How does an antibody hold a patch of protein that is oily and charged at once? At this site, aromatic rings sit on loops among lysines, arginines and histidines. A binder has to cover nonpolar surface while finding partners for the polar groups it takes away from water. Our target is the S1 motif domain of translation initiation factor 2 subunit alpha from Thermoplasma acidophilum.

Here is its sequence: GDLVVVKITEVKNFGANGVLEEYPGVEGYIHISEVATGWVKHIRSYLREGQRVVCKVIGVNPERKVVDLSLK

We begin with this antibody Fv: VH: QVQLVESGGGVVRPGRSLRLSCAASGFTFDDNIDNWVRQAPGKGLEWVAYIIIKTGDKYYRDSVKGRFTISRDDSKNTLYLQMNSLRTEDTAVYYCARVTSVKRENGLYSQVMNVWGLGTTVTVSS VL: DIVMTQSPLSLSVTPGEPASISCRSSQSLLESEGYSLLDWYLQKPGHSPQLLIYLGSDRLSGVPDRFSGSGSGTEYTLKISRVEAEDVGVYYCMQVQDNELTFGQGTKLEIK

Backbone model:
């Protein structure tokens, strides 16, 4: 449930990768279903590489140092 | 390629219930949203509901809220529409339709409703 | 609530001639990146609908290039440069905003 600042590093078909600026070495992933409510027709309407966004942490994989993130 | 096949339609009296099924065959990693779209005899297309496959979030047209429930059984790759308190204005062919990812000419992707079933007919009459 | 209005509701076209179908929305369908959140569908007689055009102007793979979409904001047009017999059916525009899908009322295309 914590809020984190994420710099988007790559926008993909179904989501976006980013780095948690407050936690060096920790990456995050935003699935397209977590970008906005409802039907997202084009993810790049919401996210671009280099963009900084505030996300909610909704899941964690400590072994891979990847957190699941939501903009919702 | 994904194929969608609806079943469960029939003739019922007002106030009764039906459950429609839509079995998906084939698999893609980019399947995103399942819809129900209906078409009353001689009329145009009308969206009924959709469900986001990954999260289970559900959205309904106002006229069916509280009466219809959209759901999925992910293990069977099957979409359902539970229709309660049926009314004569619910009479229609019901299509399932899946939103998938398509590649644009510029190499970027968009989410479009490009896979449709053949429809199943629901008739609500006295 | 977004209202989608198509015109004409019906048209008859001689084979080989062009056809033009309009769709007007009650609100702009333009999103922040300049894409139009408008799709076009064809329903051939006795068949389920099929997608032709998305994002206002992009053709789905396999759709002949005689089909083109244009427009912006609240006004959109589907054109068929040379109508063929297989193009007969009902054409629908559709929008997705605010978690809702809205179809236009449809335009029936017939061959003279």
């Amino acid at each position: 449930g914590d809020l984190v600042v994420v710099k988007i590093t790559e926008v993909k078909n179904f989501g976006a990768n980013g780095v948690l600026e407050e936690y060096p070495g920790v990456e995050g992933y935003i699935h397209i279903s977590e970008v906005a409510t409802g039907w997202v027709k084009h993810i790049r309407s919401y996210l671009r590489e280099g963009q900084r966004v505030v996300c909610k942490v909704i899941g964690v994989n400590p072994e891979r140092k990847v957190v699941d993130l939501s903009l919702k | 390629q994904v194929q969608l096949v609806e079943s469960g339609g029939g003739v019922v009296r007002p106030g009764r219930s039906l459950r429609l099924s839509c079995a998906a065959s084939g698999f893609t990693f980019d399947d995103n949203i399942d819809n129900w779209v209906r078409q009353a005899p001689g009329k145009g297309l009308e969206w009924v509901a959709y469900i986001i496959i990954k999260t289970g979030d559900k959205y309904y047209r106002d006229s069916v809220k509280g009466r219809f429930t959209i759901s999925r059984d992910d293990s069977k790759n099957t979409l359902y529409l539970q229709m309660n308190s049926l009314r004569t204005e619910d009479t229609a062919v019901y299509y399932c339709a899946r939103v998938t990812s398509v590649k644009r000419e510029n190499g970027l992707y968009s989410q479009v409703m490009n896979v449709w079933g053949l429809g199943t007919t629901v008739t609500v009459s006295s | 609530d977004i209202v989608m209005t198509q015109s004409p509701l019906s048209l008859s076209v001689t084979p080989g001639e062009p056809a033009s179908i309009s769709c007007r929305s009650s609100q702009s369908l333009l999103e922040s990146e300049g894409y139009s959140l408008l799709d076009w569908y064809l329903q051939k007689p006795g068949h389920s609908p099929q997608l032709l055009i998305y994002l206002g102007s992009d053709r789905l793979s396999g759709v002949p290039d005689r089909f083109s979409g244009s427009g912006s904001g609240t006004e959109y047009t589907l054109k068929i440069s040379r109508v063929e017999a297989e193009d007969v059916g009902v054409y629908y525009c559709m929008q997705v905003q605010d978690n809702e899908l809205t179809f236009g009322q449809g335009t029936k295309l017939e061959i003279k």

Every structure and outcome here is computed, and none comes from a binding measurement. Binder residues carry H: for the heavy chain or L: for the light chain, target residues have no prefix, and numbering is sequential along each chain. Each candidate is made from, and compared with, the best design so far, which we call the template.

## Candidate 1: L:V96T

With L:V96T, predicted binding is essentially unchanged, and we keep the template. This CDR-L3 valine rests against W39 and K41, and threonine does the same. The two have nearly the same branched shape, which probably makes the hydroxyl easy to accept.

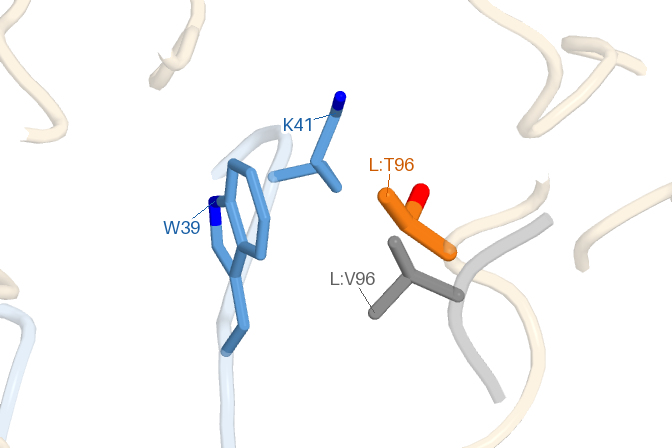
L:V96T is shown with the old side chain in gray, the new one in orange, and target residues W39 and K41 in blue. In every panel, a dashed line is a polar contact in that particular model; the text goes by what most predictions agree on, which may be fewer bonds.

## Candidate 2: H:Q111D

H:Q111D ranks worse. In CDR-H3, the glutamine lies against I32 and K41 while its backbone hydrogen-bonds to W39 and K41. The aspartate variant cannot be placed reliably on the target, so we have no contacts to explain the drop.

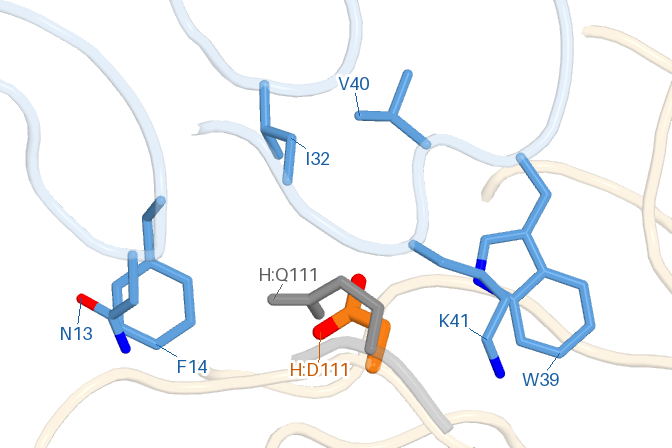
H:Q111D is shown with N13, F14, I32, W39, V40 and K41.

## Candidate 3: H:L108D

H:L108D sends computed binding sharply up and becomes the template. The CDR-H3 leucine leans on H42 and R44; aspartate keeps that contact and adds a hydrogen bond to H42. Around it, H:R104 bonds to H42 and L:L55 touches it, while H:Y109 trades its backbone bond to H42 for contact with K12. A carboxylate plausibly suits this basic corner better than a hydrocarbon does.

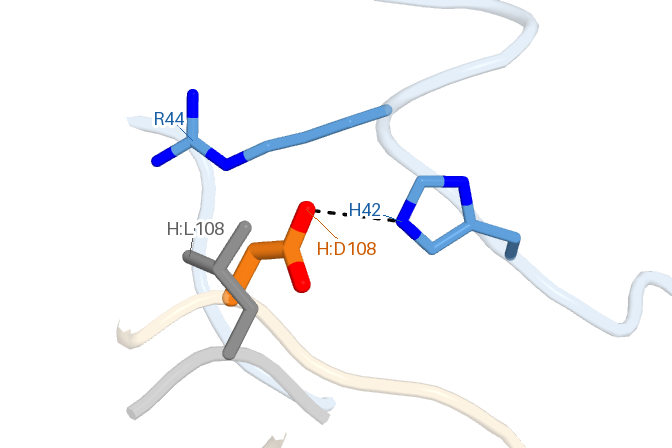
H:L108D is shown beside H42 and R44.

## Candidate 4: H:S110W

With H:S110W, the design is less likely to bind, by the model. This CDR-H3 serine hydrogen-bonds to the backbone of K41. Tryptophan lies against K41 and H42 but gives up that bond. New contacts form with N13 and S33, yet H:Y50 loses its packing with G38 and W39, and H:S101 leaves F14. The bulky ring seems to shift the wider interface.

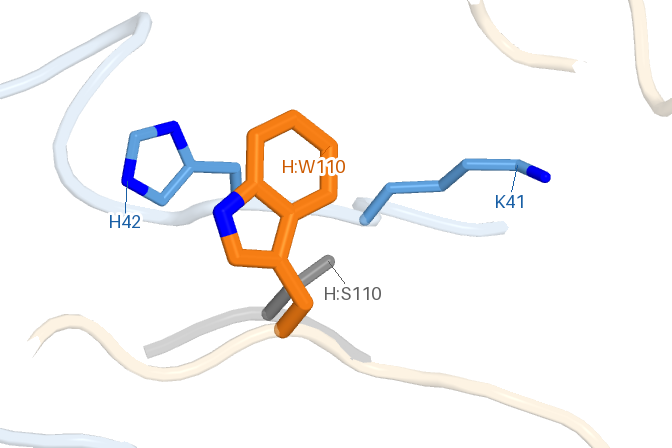
H:S110W is shown beside K41 and H42.

## Candidate 5: L:D39T

L:D39T greatly reduces predicted binding. The CDR-L1 aspartate forms a salt bridge with K41, whereas threonine makes no lasting contact with the target. K41 picks up a bond to the backbone of L:V96, but heavy-chain contacts with G38, F14 and H42 fall away. We can infer that this lysine needs its countercharge.

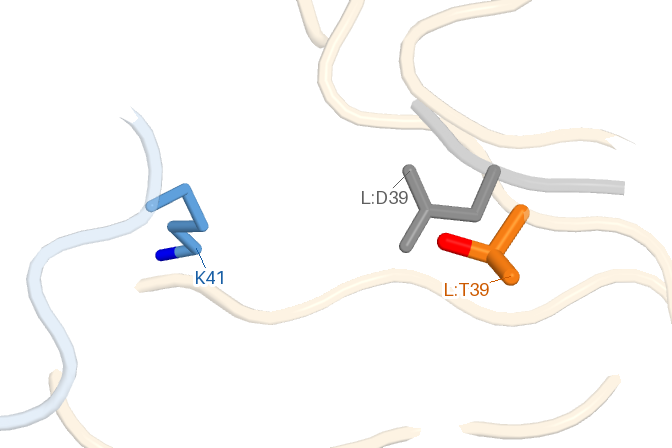
L:D39T is shown with K41.

## Candidate 6: H:D31W

H:D31W ranks about the same as the template. Aspartate at this CDR-H1 position only grazes F14, and tryptophan does no more. Putting one aromatic residue near another does not ensure that their rings meet.

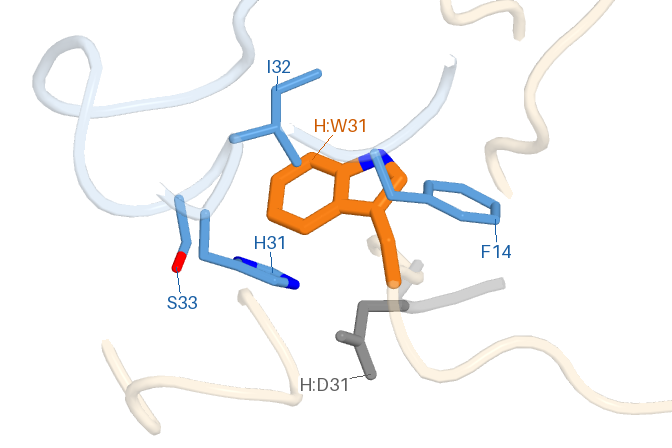
H:D31W is shown with F14, H31, I32 and S33.

## Candidate 7: H:T55R

Computed binding holds level with H:T55R, so we leave it behind. The CDR-H2 threonine hardly reaches S33, E34 and K72. Arginine contacts them and forms a salt bridge with E34, but also brings its positive charge close to K72. Nearby, H:Y59 gains packing with T37 as H:Y50 loses packing with W39. The gains and costs may simply cancel.

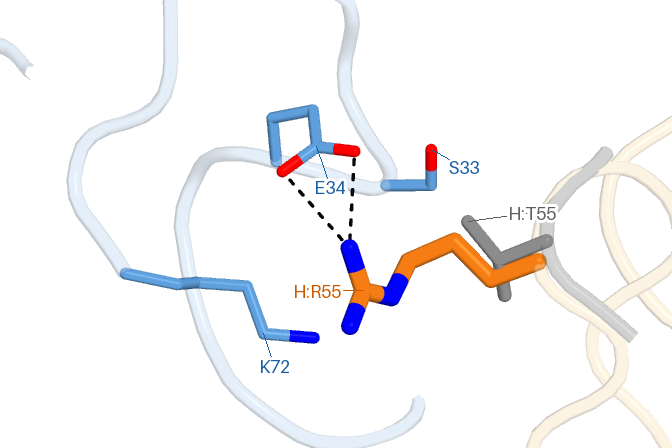
H:T55R is shown among S33, E34 and K72.

## Candidate 8: L:V96W

L:V96W ranks far worse. Valine fits against W39 and K41, but with tryptophan there is no trustworthy arrangement of the complex to inspect. Crowding is a reasonable guess, given that the similarly sized threonine can stand in for valine.

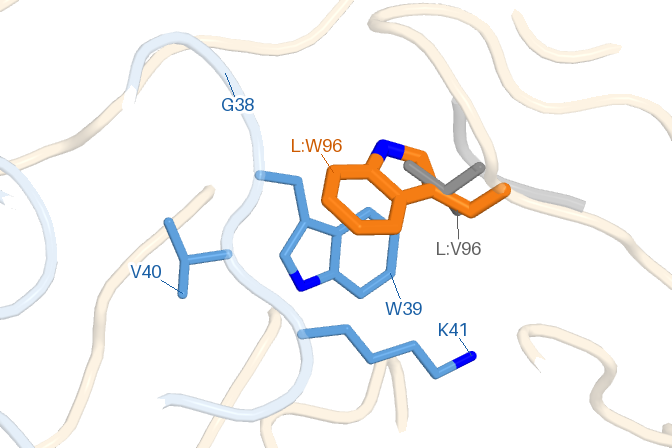
L:V96W is shown with G38, W39, V40 and K41.

## Candidate 9: H:K54V

Predicted binding is reduced by H:K54V. Lysine and valine both touch the target's H31 from this CDR-H2 position, so the contacts do not explain the difference. We keep the lysine.

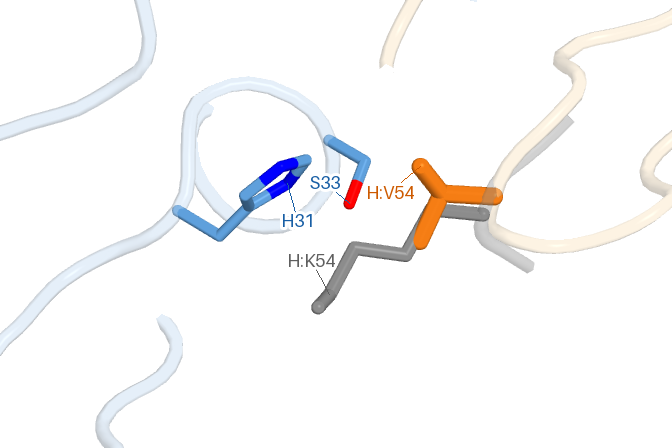
H:K54V is shown near H31 and S33.

## Candidate 10: H:Q111E

H:Q111E leaves predicted binding about where it is, and the template stands. Glutamate preserves glutamine's packing with I32, V40 and K41, along with the backbone bonds to W39 and K41. A hydrogen bond to the N13 backbone goes, as does the contact of H:S101 with F14, apparently at little cost. Negative charge alone is therefore unlikely to explain the aspartate result.

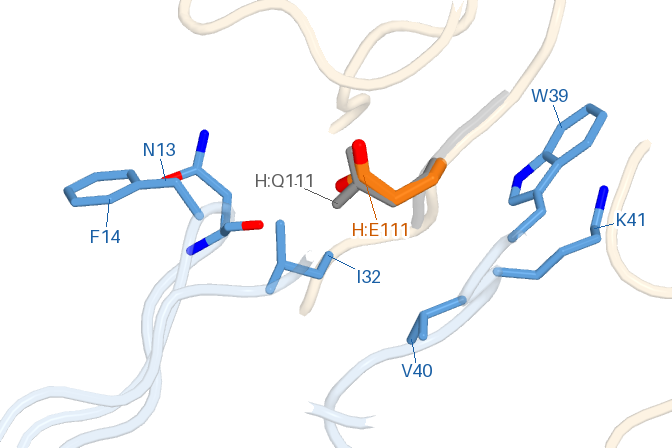
H:Q111E is shown with N13, F14, I32, W39, V40 and K41.

## Candidate 11: H:N32Y

H:N32Y improves predicted binding, and we carry it forward. The CDR-H1 asparagine only brushes F14. Tyrosine reaches F14, I32, S33 and W39, and hydrogen-bonds to the backbone of G38 and V40. A ring for the nonpolar surface and a hydroxyl for the backbone appear to outweigh the contacts lost between H:Q111 and V40 and between L:L55 and H42.

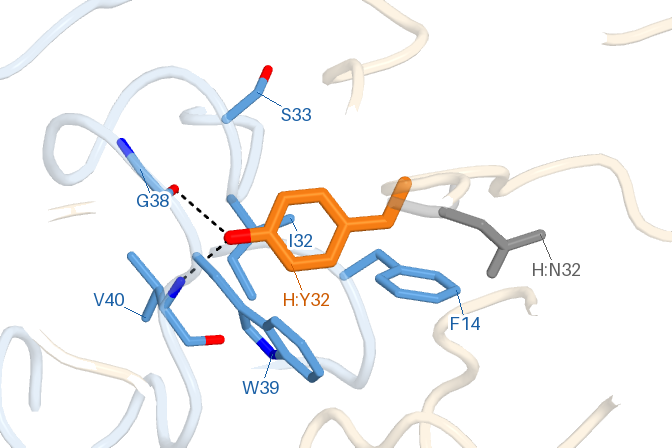
H:N32Y is shown among F14, I32, S33, G38, W39 and V40.

## Candidate 12: H:Y32W

Computed binding goes down with H:Y32W. Tryptophan covers the same residues as tyrosine, and V40 too, but the hydrogen bonds to G38 and V40 disappear, and H:Q111 loses touch with F14. This suggests that tyrosine's hydroxyl supplies something a larger ring cannot replace.

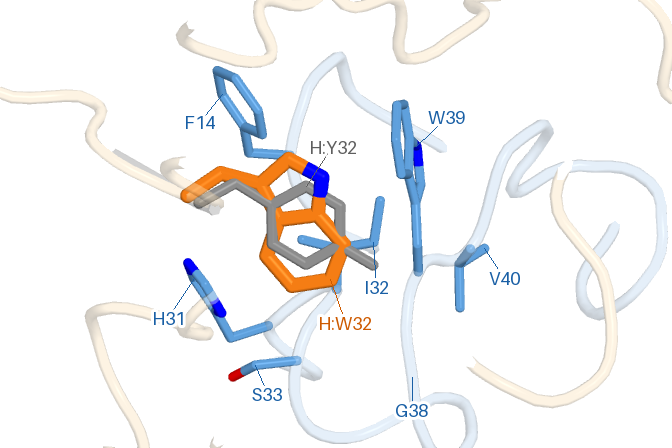
H:Y32W is shown among F14, I32, S33, G38, W39 and V40.

## Candidate 13: H:D30N

H:D30N makes no appreciable difference to the ranking, and aspartate stays. Either residue rests against F14 from CDR-H1, so the charge seems unimportant to this contact.

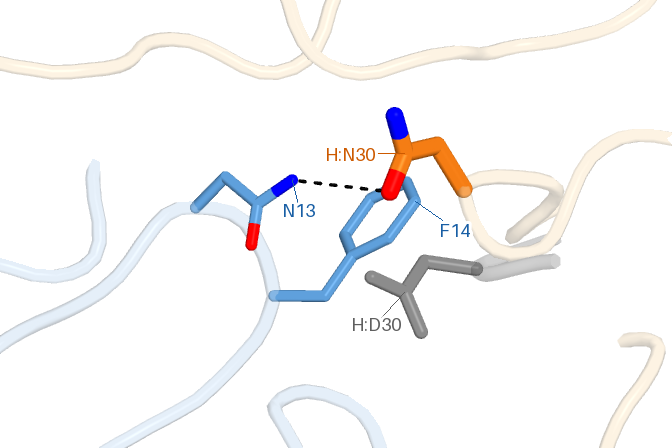
H:D30N is shown beside N13 and F14.

## Candidate 14: L:V96D

By the model, L:V96D is less likely to bind. Aspartate still touches K41 and bonds to it through its own backbone, but valine's contact with W39 is gone. So is the salt bridge from L:D39 to K41. A second acid near this lysine appears to disrupt the existing pairing.

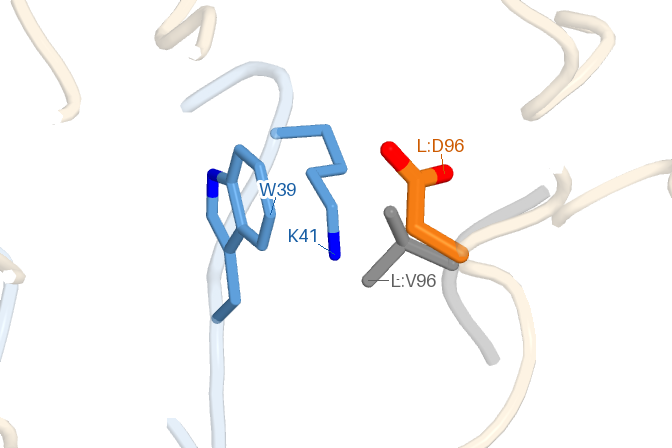
L:V96D is shown with W39 and K41.

## Candidate 15: L:V96S

L:V96S ranks worse. Like valine, serine touches W39 and K41. It also adds a backbone bond to K41, and L:M94 comes against W39, so the contacts give no obvious reason for the decline. Taken together, the mutations here suggest a preference for a compact, branched, uncharged side chain.

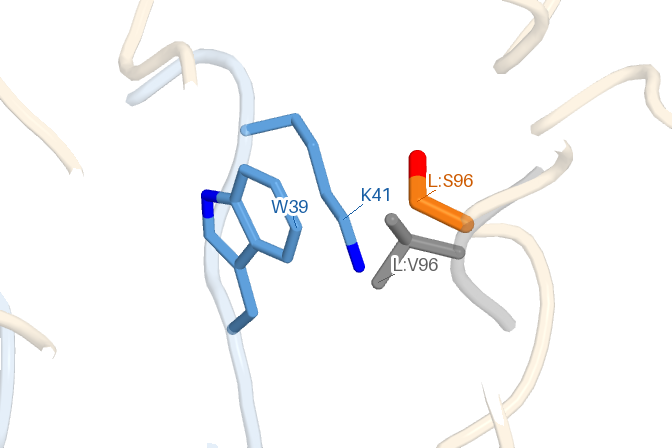
L:V96S is shown with W39 and K41.

## Candidate 16: H:Y109N

With H:Y109N, predicted binding is reduced. The CDR-H3 tyrosine spans K12 and N13, while asparagine keeps only N13, though with a hydrogen bond. H:S101 also lets go of N13, and F14 loses H:Y32 as it gains H:F29. The tyrosine ring may help seat this target loop against its other partners.

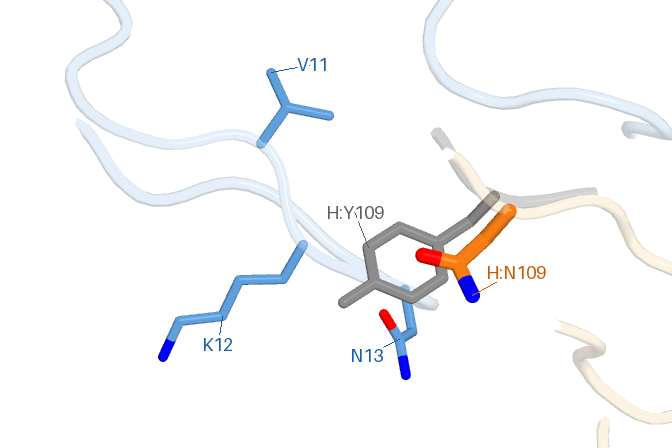
H:Y109N is shown with V11, K12 and N13.

## Candidate 17: H:Q111T

H:Q111T ranks better and joins the template. Glutamine here reaches toward N13, F14 and I32. Threonine gives those up and uses its hydroxyl to bond to W39 and the V40 backbone, while its own backbone holds K41. L:M94 gains contact with W39, although H:Y32 loses its bond to G38.

Since aspartate is also short and ranks worse, the well-placed hydroxyl is a likelier explanation than size. Bear in mind, though, that the acidic variants come from templates without H:Y32.

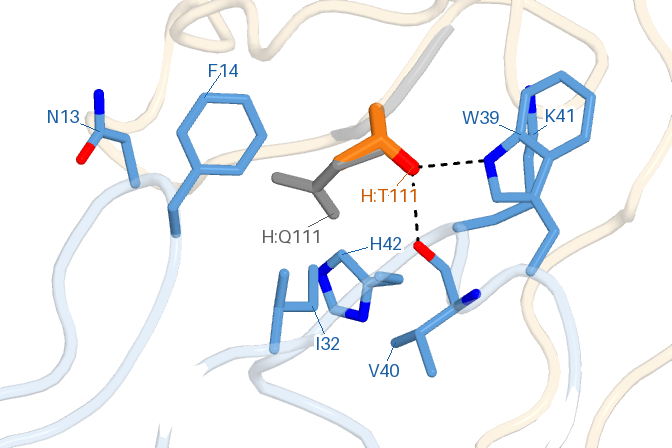
H:Q111T is shown with N13, F14, I32, W39, V40, K41 and H42.

## Candidate 18: H:D31A

Predicted binding is about unchanged with H:D31A, and we do not adopt it. The aspartate now has no persistent target contact, and alanine merely skims F14. H:Y32 regains its bond to G38 without a clear benefit. As with tryptophan, this position seems largely indifferent to its side chain.

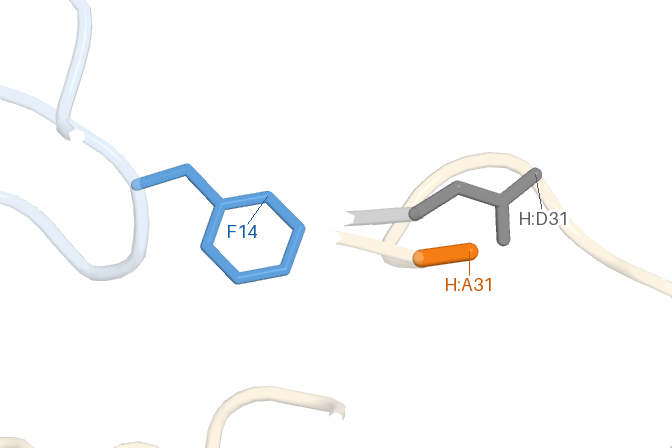
H:D31A is shown near F14.

## What the predictions favor

The best design overall carries H:N32Y/H:L108D/H:Q111T. It ranks far better than the start, and its interface is predicted with confidence.

Here is its sequence: VH: QVQLVESGGGVVRPGRSLRLSCAASGFTFDDYIDNWVRQAPGKGLEWVAYIIIKTGDKYYRDSVKGRFTISRDDSKNTLYLQMNSLRTEDTAVYYCARVTSVKRENGDYSTVMNVWGLGTTVTVSS VL: DIVMTQSPLSLSVTPGEPASISCRSSQSLLESEGYSLLDWYLQKPGHSPQLLIYLGSDRLSGVPDRFSGSGSGTEYTLKISRVEAEDVGVYYCMQVQDNELTFGQGTKLEIK

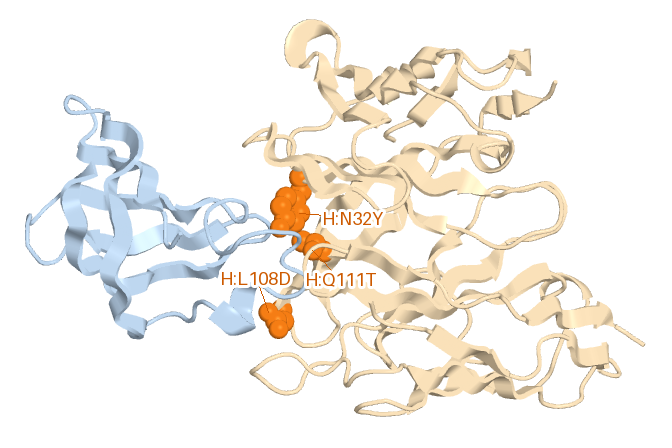
The whole final complex is shown with the target in pale blue, the binder in pale orange, and the side chains of H:N32Y/H:L108D/H:Q111T as orange spheres.

So what does this target want? The predictions favor nonpolar side chains around W39, supplied by H:I33, H:V99, H:M113, L:M94, L:V96 and L:L101. They favor acids facing the basic residues: L:D39 for K41, and H:D108 for H42 and R44, with which it forms a salt bridge in the final model. They also favor hydroxyl groups that reach the backbone of V40 and K41, carried on a ring at H:Y32 and on small side chains at H:S110 and H:T111. H:Y109 and H:K54 are worth keeping, though each is compared with only one alternative.

The same predictions argue against tryptophan in place of H:Y32, H:S110 or L:V96, against aspartate at H:111, and against anything that separates K41 from L:D39. L:96 does best as valine or threonine, and the changes tried at H:30, H:31 and H:55 offer little. Above all, the predictions favor a close fit around W39, with matching charges and hydrogen bonds along the loop that carries it.